Student: How does an antibody grip a mostly helical surface where acidic side chains crowd around a few hydrophobic ones? That is the problem posed by this site on a carrier domain-containing protein from Pseudomonas.

Target sequence: MGLSVVEISVEAKVAYILSEYLGVSCKLESCLRIVEDLNVDSMGVVEIVVLIGEEFDIEVPPDQVARWRSVMDIINTVQDVLRR

Starting antibody Fv: VH: DVQLQESGPSLVKPSQTLSLTCSVTGDSIANQIWSWIRKFPGNRLEYMGYVLTDRLPRYNPSLKSRISITRDTSKNQYYLDLNSVTTEDTATYYCANRKKDYWGQGTLVTVSA VL: DIVLTQSPATLSVTPGNSVSLSCRASQSIGTSLHWYQQKSHESPRLLIKAASTLHSGIPSRFSGSGSGTDFTLSINSVETEDFGMYFCQQRLTAIGTFGGGTKLEIK

This is the structural model for those sequences.
């Protein structure tokens, strides 16, 4: 953990959640693809949706989840819901 | 209204397995994260772990070799198994959703010979 | 592991006065901190989410502040029903640790 948590962005929080879910210790780049690079299956997407919804106290829109391809898409979804 | 109720033995002998059930009414346990927390004499709280799906339990490292949290969505219940208990496991055990806006009433479990 | 240190351990107050309770984290946790109240013979209840967000149904005399490592729960004009234990919990990691608690008691 190199960064101050006081200034943790949505990007950093999403990356933290995903790395803990996957059991990896390295920083996840936002360009990584959920299926192809991270090997997340359909059940894993559901699990990630619940984890993200809890962390940010939001309801993750199902139509956006269906379009998720990369970590950046997850970050963008969270940022979009929070701006509402 | 969502309600959680712990059930199980109030007295367990050392070296045995402590097994508790949390029964949830008013909502489905599917697609939520469900936790076990305990409060020791002296008012210290310990987050024991949670379960989301059958493949996604997470446990407090201090309990990892002894703890199992499982669920049965058809009964709308989730469970705690704590193996090889000692008197140090005497506590009030709570079930709660991970967001912690629903808590059971708690059940005191005493570990004594 | 993230250790939360709550102070003071016990705080005596006359109803009507205001108090502040401290929670300090051993490393930065951003705003990933919840506050809970537990009165005698009751289950814990959530007061504050994410350091500063008041949970639904909680009286406005409760407020939370802080980020990083230093967090404060404030109770403006303490009422008799407010006496009991107060706990902080970090929510940064999957297994969120609790602080040791502060007992709020009548002076």
């Amino acid at each position: 953990m190199g960064l101050s948590v006081v200034e943790i962005s949505v990007e950093a929080k999403v990356a933290y959640i995903l790395s803990e879910y996957l059991g990896v210790s390295c920083k996840l780049e936002s360009c990584l693809r959920i299926v192809e690079d991270l090997n997340v299956d359909s059940m894993g997407v559901v699990e990630i949706v619940v984890l993200i919804g809890e962390e940010f106290d939001i309801e993750v829109p199902p139509d956006q989840v269906a379009r998720w391809r990369s970590v950046m898409d997850i970050i963008n979804t969270v940022q979009d819901v929070l701006r509402r | 209204d969502v309600q959680l109720q712990e059930s199980g033995p109030s007295l367990v002998k050392p070296s045995q397995t402590l097994s508790l059930t949390c029964s949830v009414t008013g909502d489905s346990i599917a697609n939520q994260i469900w936790s076990w927390i305990r409060k020791f004499p002296g008012n210290r709280l310990e987050y024991m772990g949670y379960v989301l799906t059958d493949r996604l339990p997470r446990y407090n490292p201090s309990l990892k070799s002894r703890i199992s949290i499982t669920r049965d969505t058809s009964k709308n219940q989730y469970y705690l198994d704590l193996n090889s208990v000692t008197t140090e496991d005497t506590a009030t055990y709570y079930c709660a959703n991970r967001k912690k806006d629903y808590w059971g009433q708690g059940t005191l479990v005493t570990v004594s010979a | 592991d993230i250790v939360l240190t709550q102070s003071p351990a016990t705080l005596s107050v006359t109803p009507g006065n205001s108090v502040s309770l401290s929670c300090r984290a051993s490393q930065s946790i951003g705003t990933s901190l919840h506050w809970y109240q537990q009165k005698s013979h009751e289950s814990p209840r959530l007061l504050i989410k994410a350091a500063s967000t008041l949970h639904s149904g909680i009286p406005s005399r409760f407020s939370g502040s802080g980020s990083g490592t230093d967090f404060t729960l404030s109770i403006n004009s303490v009422e008799t029903e407010d006496f009991g234990m107060y706990f902080c919990q970090q929510r940064l990691t999957a297994i969120g640790t609790f602080g040791g608690g502060t007992k709020l008691e009548i002076k």

Tutor: Burying a carboxylate costs it its water, so it generally needs a polar partner in return. The structures and outcomes we discuss are all computed, not measured. H: and L: mark the antibody's heavy and light chains, each numbered sequentially; unprefixed residues are the target's.

Student: The first step is L:Arg91His, in CDR-L3, where the arginine forms a salt bridge with Glu54.

Tutor: The modelled interface deteriorates. Histidine only grazes Glu55, and H:Arg58 loses its hydrogen bond to the Tyr21 backbone. Shorter and mostly neutral, histidine is probably a poor partner for Glu54.

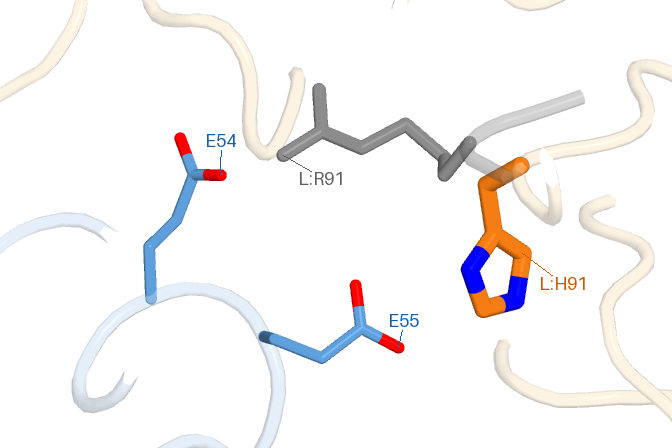
L:Arg91His near Glu54 and Glu55, with the old side chain gray, the new one orange and target residues blue. These views use one predicted model apiece and draw its polar contacts as dashes; the description keeps to bonds found in a majority of the models.

Student: What about H:Ile33Trp + L:Thr93Ser? The CDR-H1 isoleucine rests against Val50 and Glu54; the CDR-L3 threonine brushes Tyr16 and Glu20.

Tutor: That comes out far behind in the prediction, with no reliable placement on the target. Tryptophan may be too bulky, though this pair cannot separate the edits.

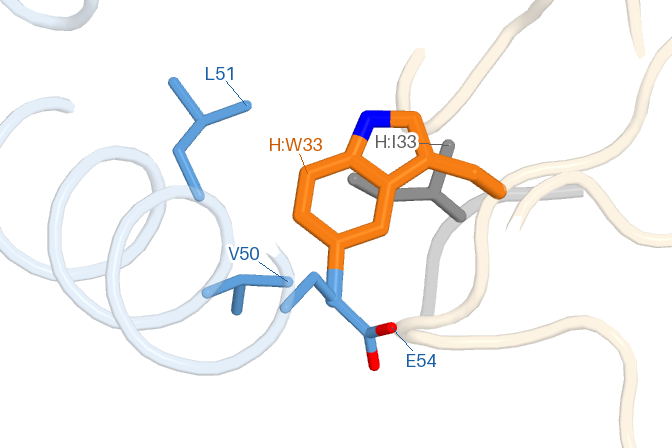
H:Ile33Trp beside Val50, Leu51 and Glu54.

Student: And L:Gly30Trp? This CDR-L1 glycine has no consistent target contact.

Tutor: It is predicted to be helpful and becomes the incumbent, the design to beat. Tryptophan lies against Ser9 and Ala12, while hydrogen bonds appear from L:Thr31 to Lys13 and from L:Ser32 to Glu55. Covering those small helix residues plausibly settles the whole loop.

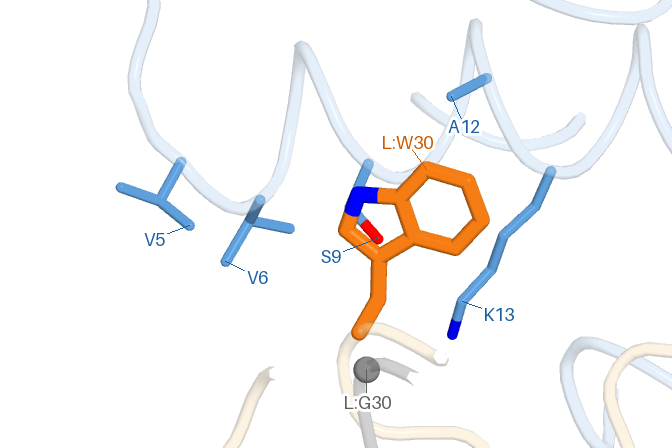
L:Gly30Trp with Ser9, Ala12 and Lys13.

Student: Then H:Tyr50Gly + L:Trp30Met, replacing that tryptophan and a CDR-H2 tyrosine that skims Leu51?

Tutor: This is a poorer predicted binder. Methionine touches Ala12 and Lys13, glycine makes no lasting contact, and H:Arg58 loses its bond to Tyr21. Removing either ring could be responsible.

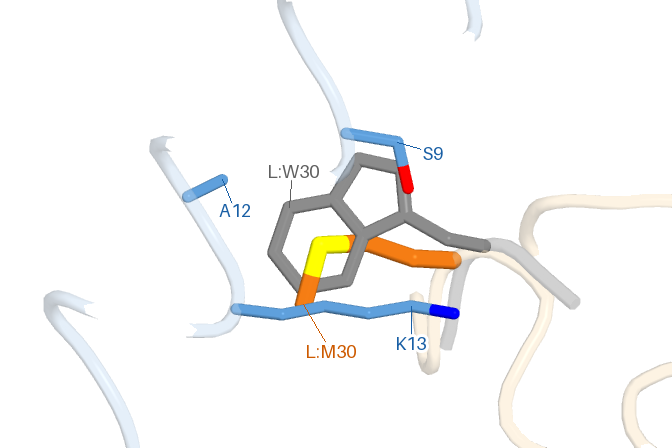
L:Trp30Met with Ser9, Ala12 and Lys13.

Student: H:Leu56Ile + L:Leu92Phe? The CDR-H2 leucine meets Tyr21 and Glu47, and the CDR-L3 leucine meets Tyr16.

Tutor: The pair comes out behind in the prediction. Isoleucine keeps the same partners, but phenylalanine hardly reaches Lys13 and Tyr16. H:Arg98 gains a salt bridge to Glu55, while L:Thr31 and L:Ser32 lose their bonds to Lys13 and Glu55. Perhaps the ring disturbs the light chain's fit.

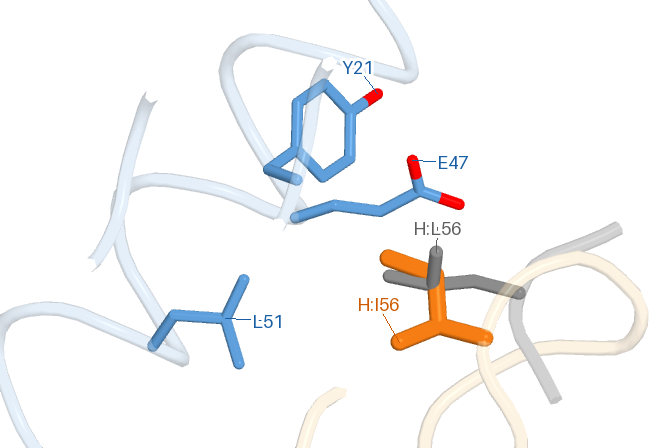
H:Leu56Ile with Tyr21, Glu47 and Leu51.

Student: Next is H:Arg98Asn + L:Ser32Gln. The CDR-H3 arginine lies against Glu54 in a salt bridge; the serine hydrogen-bonds to Lys13 and Glu55.

Tutor: The variant is less likely to bind, by the model. Asparagine loses touch with the target, and glutamine merely leans on Lys13. H:Lys99 and L:Arg91 lose their bonds to Glu54, and L:Thr31 its bond to Lys13. Both edits seem to weaken a shared polar network.

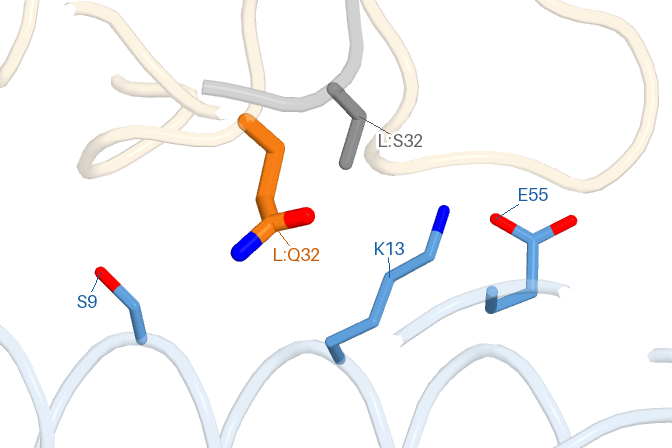
L:Ser32Gln with Ser9, Lys13 and Glu55.

Student: How about L:Trp30Phe + L:Thr93Asp? Tryptophan covers Ser9 and Ala12, and threonine now sits against Tyr16.

Tutor: Together they are predicted to be harmless, with no real gain, so the incumbent stays. Phenylalanine covers Ser9, Ala12 and Lys13. Aspartate hydrogen-bonds to Tyr16 but approaches the like charge of Glu20, so benefit and cost may cancel.

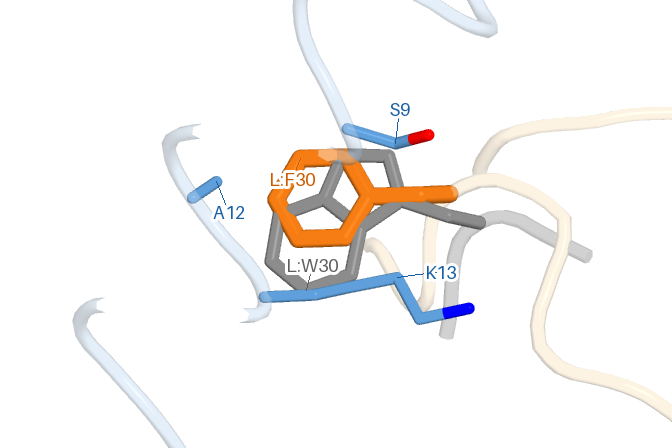
L:Trp30Phe with Ser9, Ala12 and Lys13.

Student: H:Arg55Ser? This CDR-H2 arginine forms salt bridges with Asp41 and Glu47 and lies along Met43.

Tutor: The modelled interface deteriorates sharply, and the complex has no dependable arrangement. Serine offers neither the charge nor the reach to join those carboxylates, which suggests that arginine anchors this end of the site.

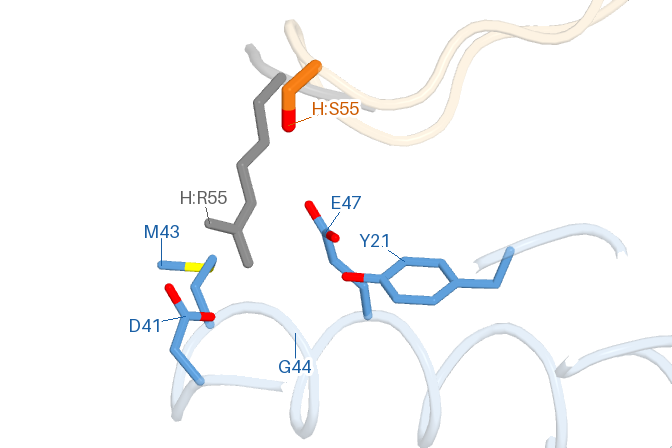
H:Arg55Ser with Asp41, Met43 and Glu47.

Student: What of H:Ile33Phe alone, at the contact with Val50 and Glu54?

Tutor: It is predicted to be very harmful, again leaving the binding position uncertain. Together with the tryptophan variant, this suggests that the space beside Val50 fits a compact branched side chain but not an aromatic ring.

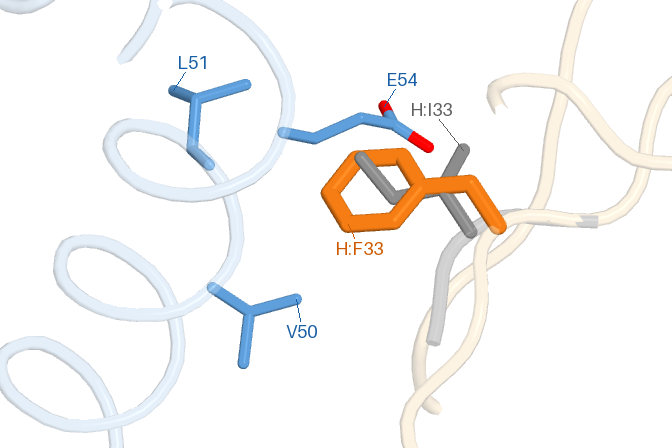
H:Ile33Phe beside Val50, Leu51 and Glu54.

Student: And H:Tyr50Ala, where tyrosine only skims Leu51?

Tutor: That is a much poorer predicted binder. Alanine makes no regular contact, L:Trp30 leaves Ser9, and L:Thr31 loses its bond to Lys13. Tyrosine may support the antibody's own shape, though the contacts don't explain why the earlier glycine-containing pair suffered less.

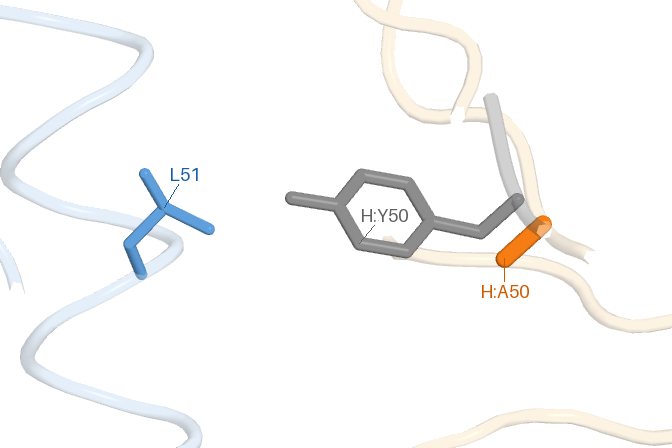
H:Tyr50Ala near Leu51.

Student: L:Ser32Leu + L:Leu92Phe? Serine bonds to Lys13 and Glu55, and leucine touches Tyr16.

Tutor: The modelled interface deteriorates. The new leucine rests on Lys13, the phenylalanine backbone hydrogen-bonds to it, and H:Arg98 gains a salt bridge to Glu55. However, the serine's bonds and the L:Thr31 bond to Lys13 disappear, and the replacements apparently don't compensate.

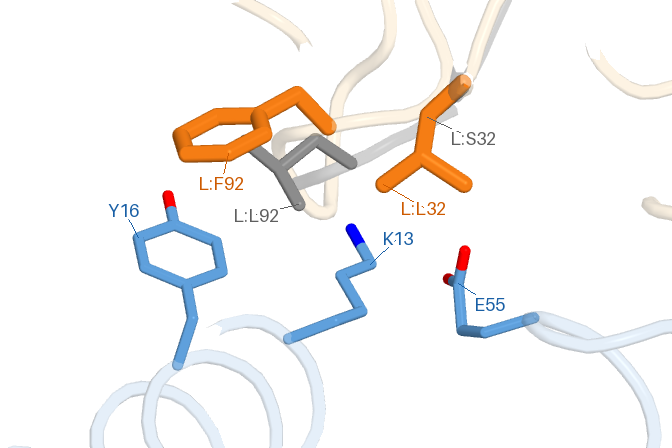
L:Ser32Leu + L:Leu92Phe with Lys13, Tyr16 and Glu55.

Student: H:Thr53Tyr? This CDR-H2 threonine nestles against Glu47 and hydrogen-bonds to it.

Tutor: It is predicted to be harmful. Tyrosine touches Met43 and Glu47 without that bond, and H:Leu52 loses contact with Glu47. The carboxylate probably needs a hydroxyl held close to the loop.

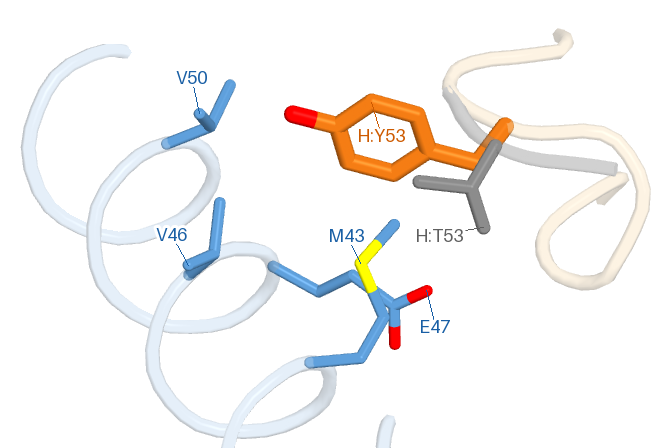
H:Thr53Tyr with Met43, Val46, Glu47 and Val50.

Student: What about H:Arg55Ile + L:Thr93Ser, changing the partner of Asp41, Met43 and Glu47 along with a neighbor of Tyr16?

Tutor: By the model, this is far less likely to bind. Isoleucine just brushes Met43, and serine grazes Tyr16 and Glu20. The missing salt bridges are the likely cause, since a hydrocarbon cannot pair with carboxylates.

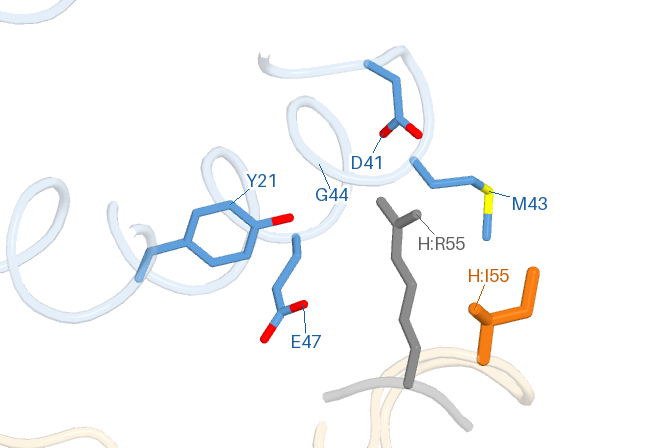
H:Arg55Ile with Asp41, Met43 and Glu47.

Student: And H:Arg55Gly + L:Thr93Ala, replacing the same residues and their contacts?

Tutor: It falls far behind in the prediction, without a trustworthy docking position. Alanine's share is unknown, but all these variants lacking H:Arg55 fare badly, consistent with a need for its charge and length.

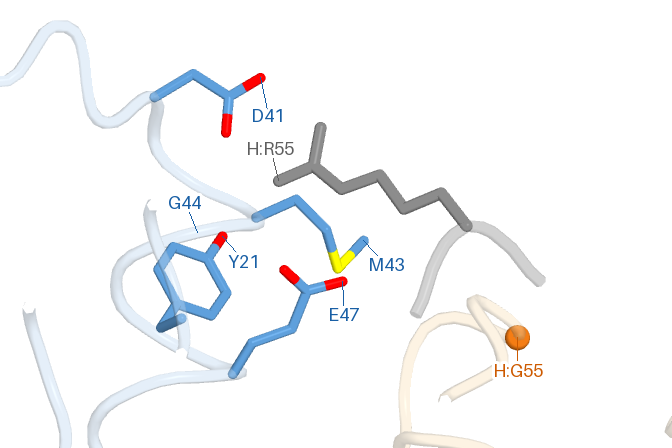
H:Arg55Gly, laid onto the earlier design's pose, with Asp41, Met43 and Glu47.

Student: Now H:Lys99Arg + L:Leu33Phe. The CDR-H3 lysine touches Glu54, bonding to it through its own backbone, hydrogen-bonds to the Ile58 backbone and pairs with Glu59. The CDR-L1 leucine has no regular target contact.

Tutor: The modelled interface improves, and this becomes the incumbent. Arginine keeps the Glu54 and Ile58 contacts, adds a hydrogen bond to the Gly53 backbone, and pairs with Asp57 instead of Glu59. H:Ile33 slips off Glu54, and L:Trp30 off Ser9. Arginine's broad guanidinium group plausibly suits the carbonyls at the helix end, although phenylalanine, still away from the target, could help indirectly.

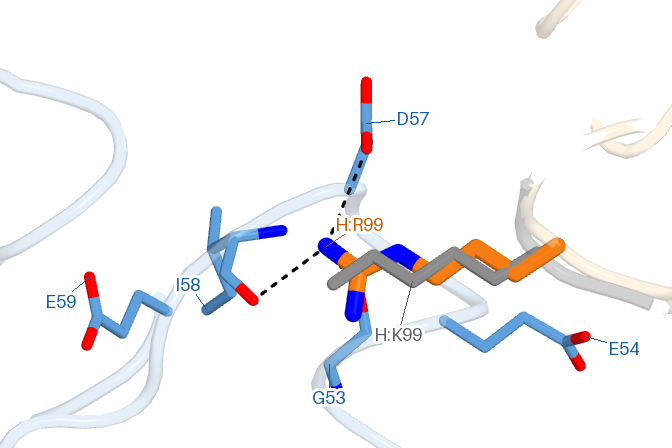
H:Lys99Arg with Gly53, Glu54, Asp57, Ile58 and Glu59.

Student: L:Trp30Ile + L:Thr93Ser? Tryptophan now touches Ala12 and Lys13, and threonine touches Tyr16.

Tutor: This is a better predicted binder, and both edits are carried forward. Isoleucine spans Ser9, Ala12 and Lys13, while serine keeps the Tyr16 contact. A compact hydrophobic group may fit that helix more snugly, but neither edit is isolated.

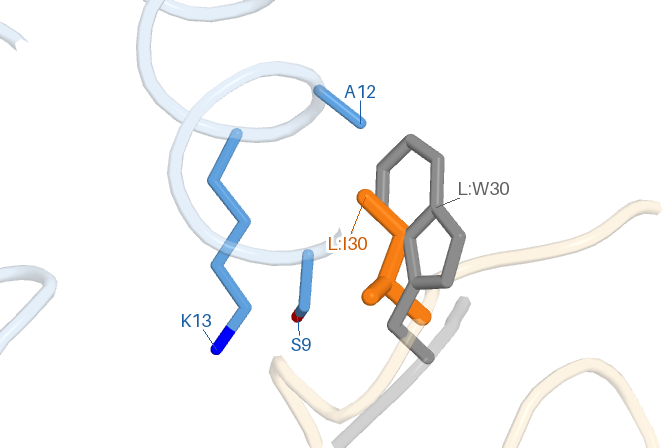
L:Trp30Ile with Ser9, Ala12 and Lys13.

Student: And L:Ser32Pro, where serine hydrogen-bonds to Glu55?

Tutor: The prediction puts it far behind. Proline touches Lys13 and Glu55 but cannot donate a hydrogen bond. L:Ile30 leaves Ser9 and Lys13, and H:Arg99 loses its bond to Gly53, so the rigid ring may distort the loop and shift the antibody.

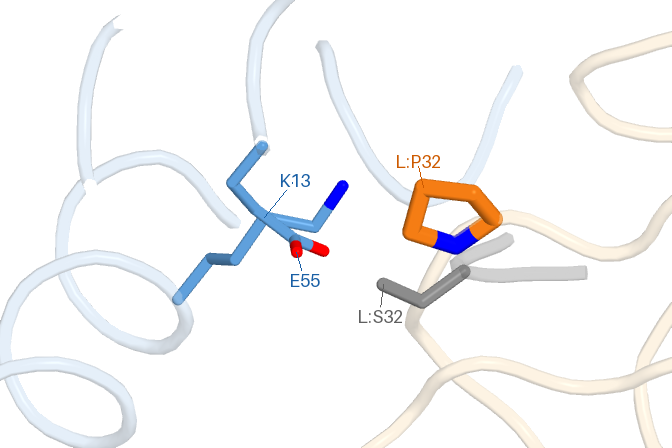
L:Ser32Pro with Lys13 and Glu55.

Student: Which design is best overall?

Tutor: The one carrying H:Lys99Arg + L:Gly30Ile + L:Leu33Phe + L:Thr93Ser. It is a far better predicted binder than the start, with a confidently modelled interface.

Final sequences: VH: DVQLQESGPSLVKPSQTLSLTCSVTGDSIANQIWSWIRKFPGNRLEYMGYVLTDRLPRYNPSLKSRISITRDTSKNQYYLDLNSVTTEDTATYYCANRRKDYWGQGTLVTVSA VL: DIVLTQSPATLSVTPGNSVSLSCRASQSIITSFHWYQQKSHESPRLLIKAASTLHSGIPSRFSGSGSGTDFTLSINSVETEDFGMYFCQQRLSAIGTFGGGTKLEIK

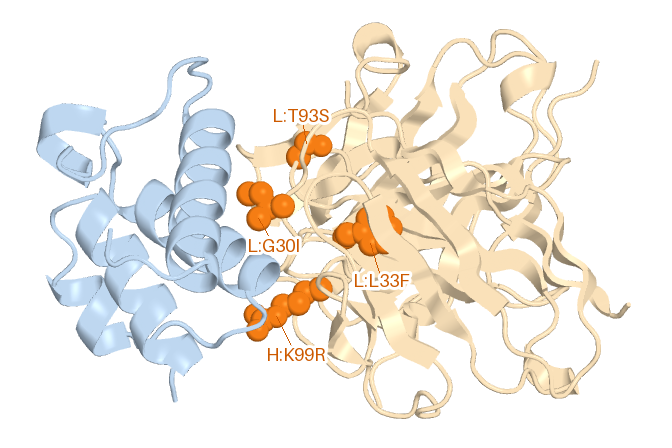
The final complex, with the target pale blue, the binder pale orange and side chains that differ from the start as orange spheres.

Student: So what does this target want from a binder?

Tutor: The predictions favor long, positive side chains facing its acids: H:Arg55 at Asp41 and Glu47, L:Arg91 and H:Arg98 at Glu54, and H:Arg99 with L:Lys49 at Asp57. They favor small hydroxyl residues at H:53 for Glu47, L:31 for Lys13 and L:32 for Glu55. Hydrophobic cover belongs at L:30, over Ser9 and Ala12, with compact isoleucine at H:33 against Val50 and leucines at H:56 and L:92 against Tyr21 and Tyr16.

They argue against removing the arginines' charge, putting aromatic rings at H:33 or H:53, placing proline at L:32, and stripping away H:Tyr50, however little of the target it touches.